A tyrosine on a loop, beside a helix lined with greasy side chains, marks this site on the target, a DUF1018 domain-containing protein. All structures and binding effects described here are computed, not measured.

Target: MTAKPLSPAQLKKIQTMFGKLGFEPEDKQGIISSLTNGRATSTKDITFDEAKYLINYLVGQAEPDKVTYQEQCRKVIGRIYRLSYEIGMSYGDTPEDKLMNCAKINKFCRERGAVKKNINEMNLQELKKTHKQFEAILQNNFDNAIRQLIRKSINQKVVMK

Starting binder: SKQEREDEAFVAMLYQIAGIAKSPDLTPEEKQSILDRNVPFYSRLTGVSEENVQKLVDAFLAL

The binder has three helices and 63 residues, so higher residue numbers belong to the target. Each variant mutates the working design, the best binder so far.

## Variant 1

Leu14 rests on the target's Ile150, Ser153 and Ile154, Lys22 touches Ile146, and Asp25 forms a salt bridge with Arg112. What follows from isoleucine in place of Leu14, serine in place of Lys22 and alanine in place of Asp25?

Prediction: Affinity decreases, and the model finds no reliable pose. Alanine cannot form the salt bridge, but any of the three mutations could be responsible.

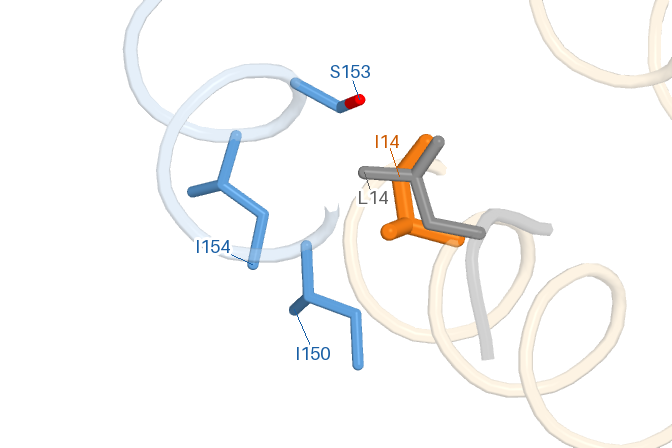
Isoleucine (orange, new) in place of Leu14 (gray, old), with target Ile150, Ser153 and Ile154 (blue). Dashes in these pictures mark polar contacts in a single prediction; some don't hold up in repeat predictions, and the text doesn't count them.

## Variant 2

Phe10 lies against Ser153, Lys157 and Met160. How does leucine in place of Phe10 fare?

Prediction: Affinity is essentially unchanged, and the working design keeps phenylalanine. Leucine reaches only Lys157, suggesting that the ring's other contacts add little.

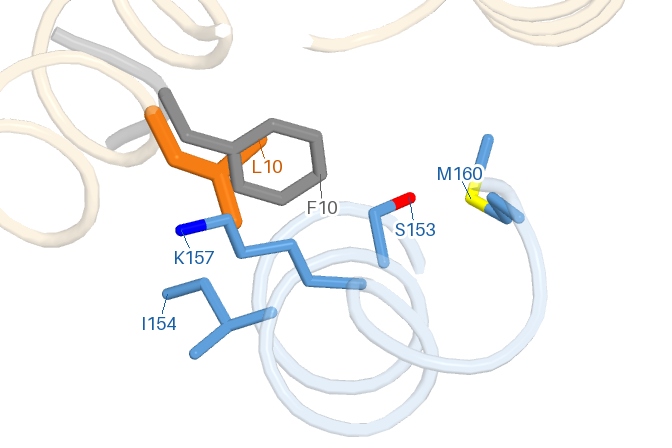
Leucine in place of Phe10, with target Ser153, Lys157 and Met160.

## Variant 3

Ile34, on the second helix, meets the target's loop tyrosine, Tyr91. What does leucine in place of Ile34 do?

Prediction: Affinity decreases, leaving the pose uncertain. These side chains are isomers, so shape probably matters here as well as greasiness.

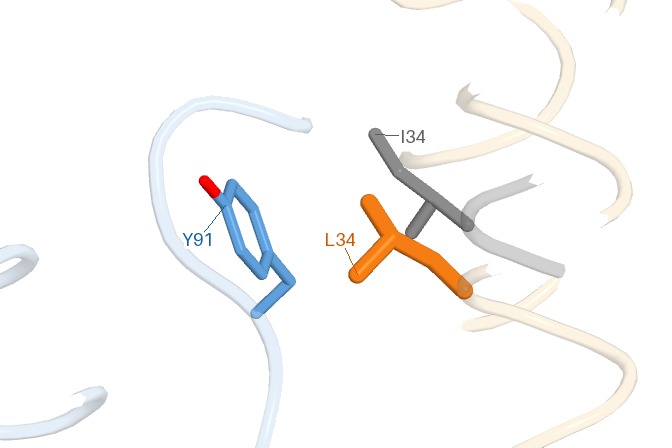
Leucine in place of Ile34, with target Tyr91.

## Variant 4

Gln16 leans on Tyr85, Gly19 grazes Glu86 through Gly88 and Phe142, and Asn52 hydrogen-bonds to Met160's backbone. What about histidine in place of Gln16, serine in place of Gly19 and glutamine in place of Asn52?

Prediction: Affinity decreases, with no dependable complex. Each replacement adds bulk, so crowding is possible, though the cause is unresolved.

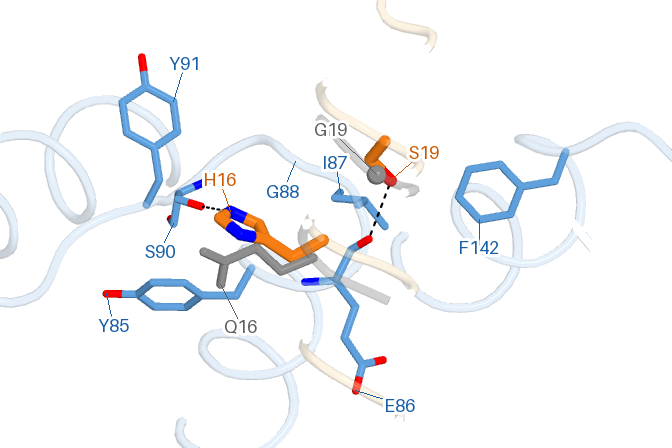
Histidine in place of Gln16 and serine in place of Gly19, with target Tyr85 through Gly88.

## Variant 5

Ile34 touches Tyr91, Phe41 touches Asp93, and Phe60 covers Ile146, Leu149 and Ile150. What comes of valine in place of Ile34, histidine in place of Phe41 and leucine in place of Phe60?

Prediction: A decrease in affinity accompanies an unsettled pose. Together the mutations shed nonpolar surface, which may loosen the fit.

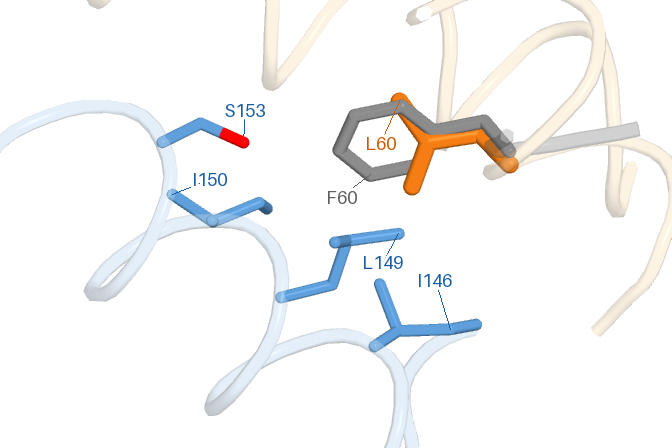
Leucine in place of Phe60, with target Ile146, Leu149 and Ile150.

## Variant 6

Tyr15 contacts Glu86, Phe142 and Ile150, Ile34 contacts Tyr91, and Leu63 contacts Ala145, Ile146 and Leu149. Suppose we put phenylalanine in place of Tyr15, leucine in place of Ile34 and methionine in place of Leu63?

Prediction: Affinity decreases sharply, without a trustworthy pose. Leu34 alone costs less, so the other mutations probably add to the loss.

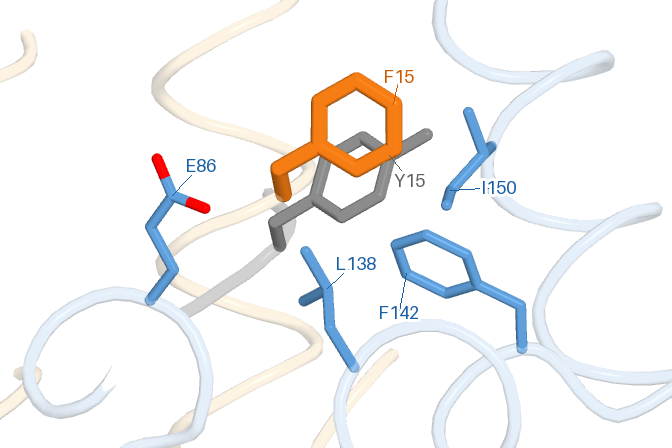
Phenylalanine in place of Tyr15, with target Glu86, Phe142 and Ile150.

## Variant 7

Gln16 rests against Tyr85. What happens with asparagine, one carbon shorter, in place of Gln16?

Prediction: Affinity increases greatly, and this becomes the working design. Asn16 keeps the Tyr85 contact and hydrogen-bonds to the backbone of Tyr85 and Ser90. The shorter chain seems to hold its amide where the target's backbone can use it.

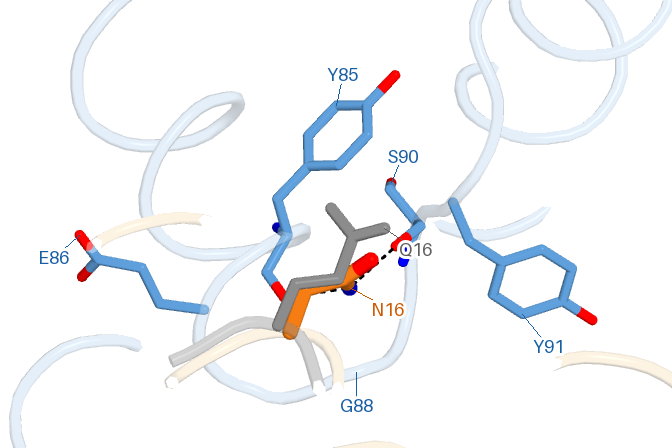
Asparagine in place of Gln16, with target Tyr85 and Ser90.

## Variant 8

Asn16 bonds to the backbone of Tyr85 and Ser90, Ser49 has no steady partner, and Ala59 brushes Leu149. Where do glutamine in place of Asn16, threonine in place of Ser49 and glycine in place of Ala59 lead?

Prediction: There is a large decrease in affinity. Gln16 still touches Tyr85 but lacks the hydrogen bonds, while Thr49 skims Met160 and Gly59 skims Leu149. Undoing variant 7 is the likeliest cause, though glycine may also weaken the helix.

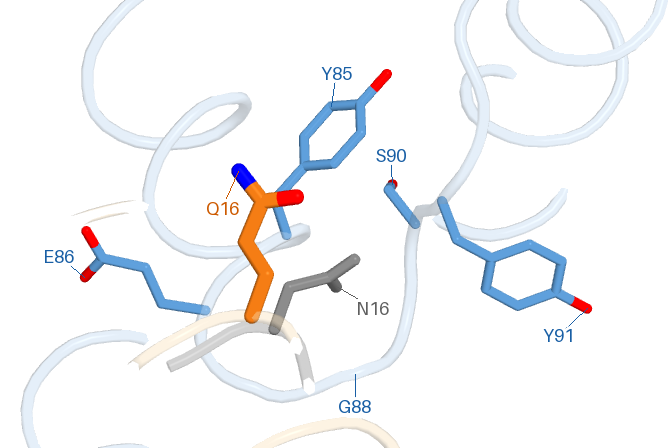
Glutamine in place of Asn16, with target Tyr85 and Ser90.

## Variant 9

Phe41 lies over Gly92 and Asp93, Asn52 now rests on Met160, and Ala59 brushes Leu149. What results from serine in place of Phe41, leucine in place of Asn52 and tyrosine in place of Ala59?

Prediction: Affinity increases, and all three mutations carry forward. Ser41 hydrogen-bonds to Asp93, Leu52 meets Met160, and Tyr59 only grazes Leu149. Elsewhere, Ala18 gains Ile150 and Leu45 gains Asp93, while Phe10 and Leu56 lose Met160. A hydroxyl plausibly suits a carboxylate better than a phenyl ring does, but its contribution is not isolated.

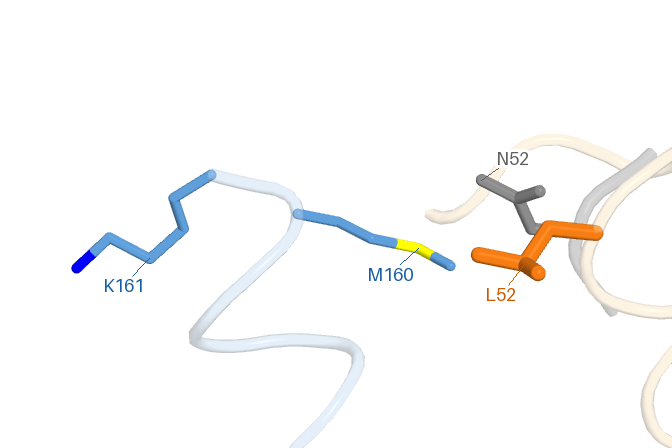
Leucine in place of Asn52, with target Met160 and Lys161.

## Variant 10

Gly19 sits close to Glu86 through Gly88 and Phe142, Ile20 touches Tyr91, and Asp25 pairs with Arg112. How about glutamate in place of Gly19, tyrosine in place of Ile20 and alanine in place of Asp25?

Prediction: Affinity decreases steeply, and no convincing pose emerges. Added bulk, a negative charge near Glu86 and the missing salt bridge could all contribute.

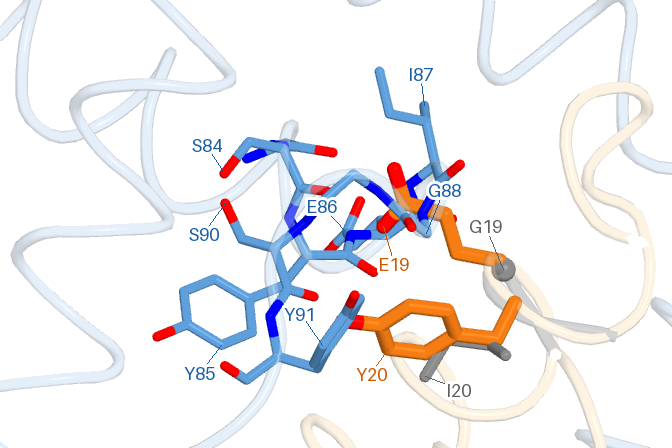
Glutamate in place of Gly19 and tyrosine in place of Ile20, overlaid on the earlier pose with target Leu83 through Tyr91.

## Variant 11

Lys22 touches Ile146, Ile34 touches Tyr91, and Ser41 bonds to Asp93. What do histidine in place of Lys22, methionine in place of Ile34 and histidine in place of Ser41 bring?

Prediction: The decrease in affinity is large, and the binder's placement is unclear. Every replacement of Ile34 so far accompanies a loss, though here the histidines may share the blame.

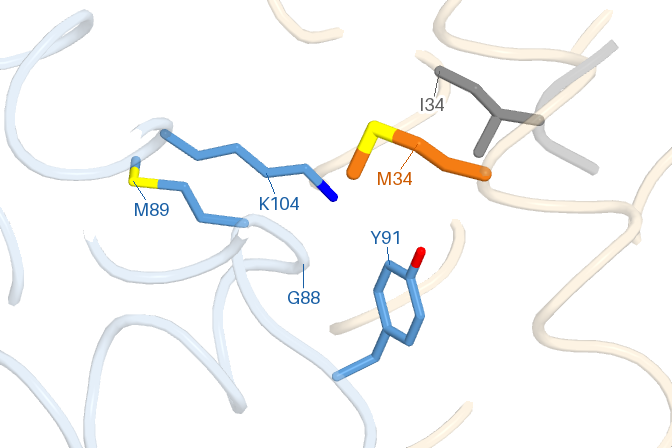
Methionine in place of Ile34, with target Met89 and Tyr91.

## Variant 12

Ala18 nestles against Phe142, Ile146 and Ile150, Ile20 meets Tyr91, and Pro24 brushes Asn141. What if we put leucine in place of Ala18, serine in place of Ile20 and asparagine in place of Pro24?

Prediction: Affinity decreases greatly, with the pose in doubt. Leucine may overfill alanine's space, and serine offers Tyr91 little nonpolar surface.

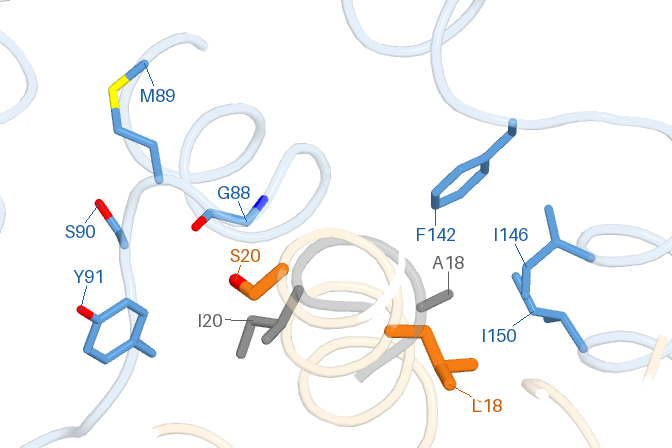
Leucine in place of Ala18 and serine in place of Ile20, overlaid on the earlier pose with target Tyr91, Phe142, Ile146 and Ile150.

## Variant 13

Tyr15 touches Glu86, Phe142 and Ile150, Leu52 touches Met160, and Tyr59 grazes Leu149. What is the effect of lysine in place of Tyr15, asparagine in place of Leu52 and alanine in place of Tyr59?

Prediction: Affinity increases, giving a new working design. Lys15 trades the Phe142 and Ile150 contacts for a salt bridge with Glu86, and Ala59 still skims Leu149. Asn52 touches Met160 and, like Ser49, hydrogen-bonds to Lys161's backbone. Phe10 and Leu56 regain Met160. The charge pair probably helps, but so may restoring the original residues at 52 and 59.

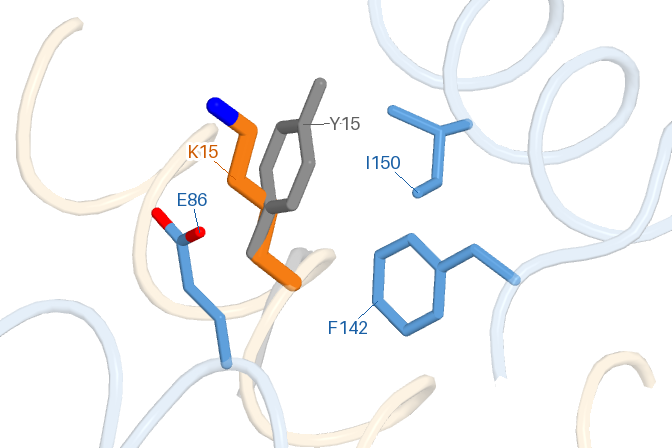
Lysine in place of Tyr15, with target Glu86, Phe142 and Ile150.

## Variant 14

Ala18 meets Phe142 and Ile146, Asn52 engages Met160 and Lys161, and Phe60 covers Ile146, Leu149 and Ile150. How do threonine in place of Ala18, tyrosine in place of Asn52 and arginine in place of Phe60 fare?

Prediction: A steep decrease in affinity comes with no reliable pose. Arginine's charge on a greasy patch is one suspect among the three.

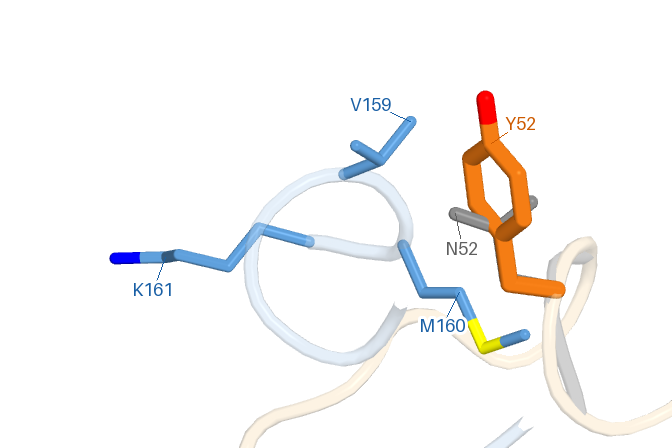
Tyrosine in place of Asn52, overlaid on the earlier pose with target Val159, Met160 and Lys161.

## Variant 15

Asn16 bonds to the backbone of Tyr85 and Ser90. What does histidine in place of Asn16 do alone?

Prediction: Affinity decreases sharply, and the complex becomes uncertain. Histidine can hydrogen-bond too, but its ring probably cannot match the small amide's geometry.

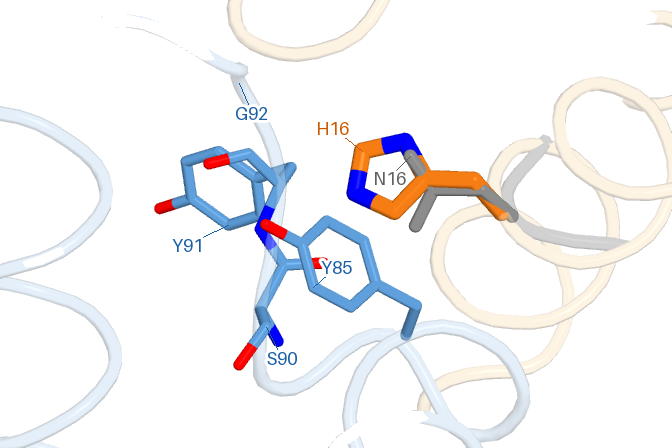
Histidine in place of Asn16, overlaid on the earlier pose with target Tyr85 and Ser90.

## Variant 16

Phe10 contacts Ser153, Lys157 and Met160, Asn38 skims Tyr91 and Gly92, and Leu45 touches Asp93. What follows from tryptophan in place of Phe10, methionine in place of Asn38 and tryptophan in place of Leu45?

Prediction: Affinity decreases by a wide margin, with no settled pose. The larger side chains may hold the surfaces apart.

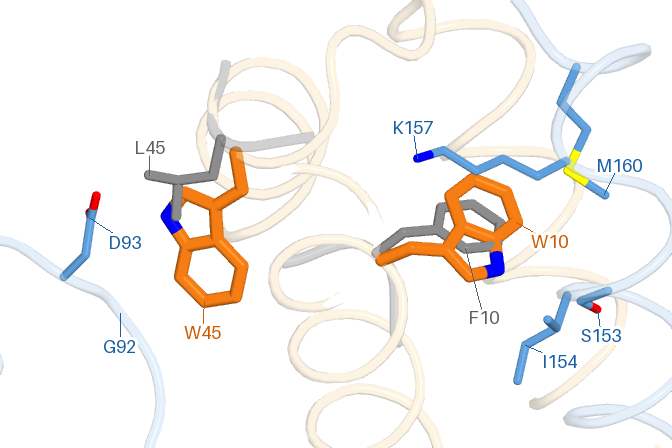
Tryptophan in place of Phe10 and Leu45, overlaid on the earlier pose with target Asp93, Ser153, Lys157 and Met160.

## Variant 17

Asn38 makes only glancing contact with Tyr91 and Gly92. What comes of histidine in place of Asn38?

Prediction: Affinity decreases greatly, and the pose is unreliable. Such light contacts do not explain the loss; perhaps space beside the loop is tight.

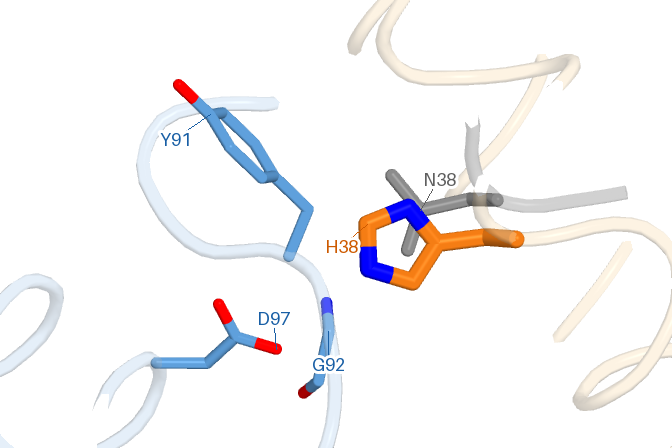
Histidine in place of Asn38, with target Tyr91, Gly92 and Asp97.

## Variant 18

Leu14 fits against Ile150, Ser153 and Ile154. What happens with phenylalanine in place of Leu14?

Prediction: The result is a large decrease in affinity. Phe14 keeps Ser153 and Ile154 but misses Ile150. Phe10 shifts from Ser153 and Met160 toward Lys161, and Ser49 loses its hydrogen bond, although Glu6 gains a salt bridge with Lys161. The ring seems to disrupt a fit that suits leucine's shape.

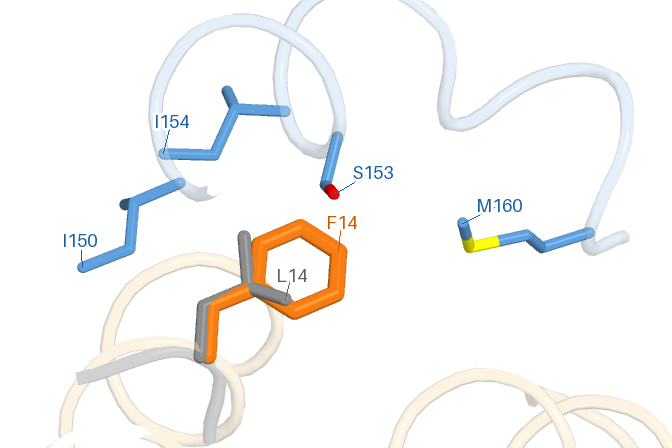
Phenylalanine in place of Leu14, with target Ile150, Ser153, Ile154 and Met160.

## Variant 19

Asn16 bonds to the backbone of Tyr85 and Ser90, Ser23 brushes Ile87 and Asn141, and Phe60 covers Ile146, Leu149 and Ile150. What about leucine in place of Asn16, alanine in place of Ser23 and tryptophan in place of Phe60?

Prediction: Affinity decreases steeply, without a credible pose. Leucine's side chain cannot hydrogen-bond, which may suffice as an explanation, though the other mutations could contribute.

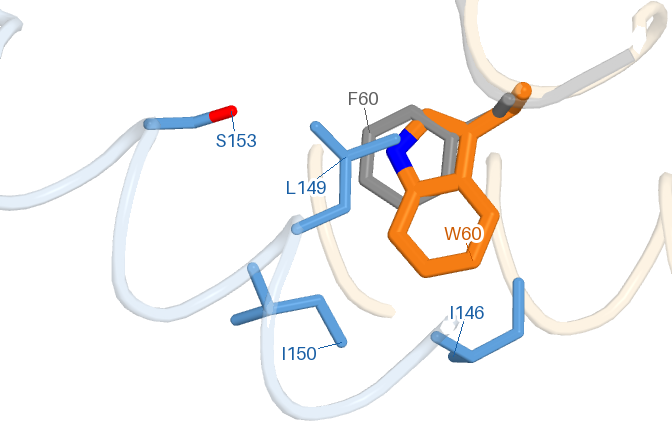
Tryptophan in place of Phe60, overlaid on the earlier pose with target Ile146, Leu149 and Ile150.

## What the target wants

The best design overall is variant 13, which differs from the start by Lys15, Asn16 and Ser41. Its predicted affinity is far higher, and its interface is modelled with confidence.

Final binder: SKQEREDEAFVAMLKNIAGIAKSPDLTPEEKQSILDRNVPSYSRLTGVSEENVQKLVDAFLAL

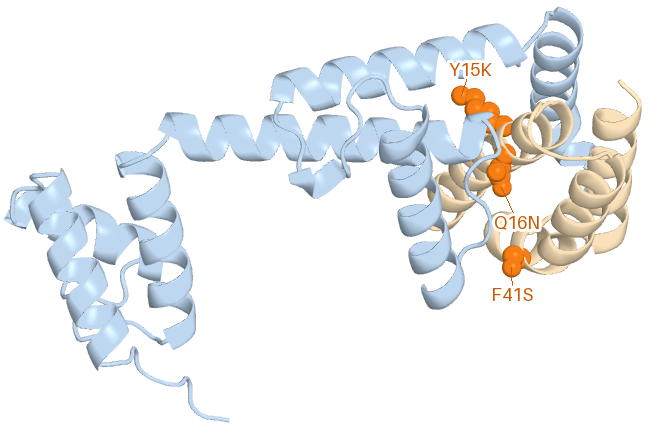
The final complex, with the target pale blue, the binder pale orange and side chains that differ from the start as orange spheres.

The predictions most clearly favor asparagine at binder position 16, bonding to the backbone of the target's Tyr85 and Ser90. They also favor close nonpolar fits: Leu14 on Ile150 and Ile154, and Ile34 on Tyr91. With less direct evidence, they support keeping Ile20 on Tyr91, Phe60 and Leu63 over Ile146 and Leu149, and small residues at 18 and 19. Position 10 accepts phenylalanine or leucine.

Around these, the favored design gives the target's charges polar partners: Lys15 for Glu86, Ser41 and Arg44 for Asp93, Lys22 for Asp143, Asp25 for Arg112 and Asp7 for Lys157. Ser49 and Asn52 bond to Lys161's backbone. None of these pairings is tested alone.

The predictions argue against rings at 14, 16 and 38, glutamine at 16 and leucine at 34. At this site, even a swap between similar side chains can cost predicted affinity.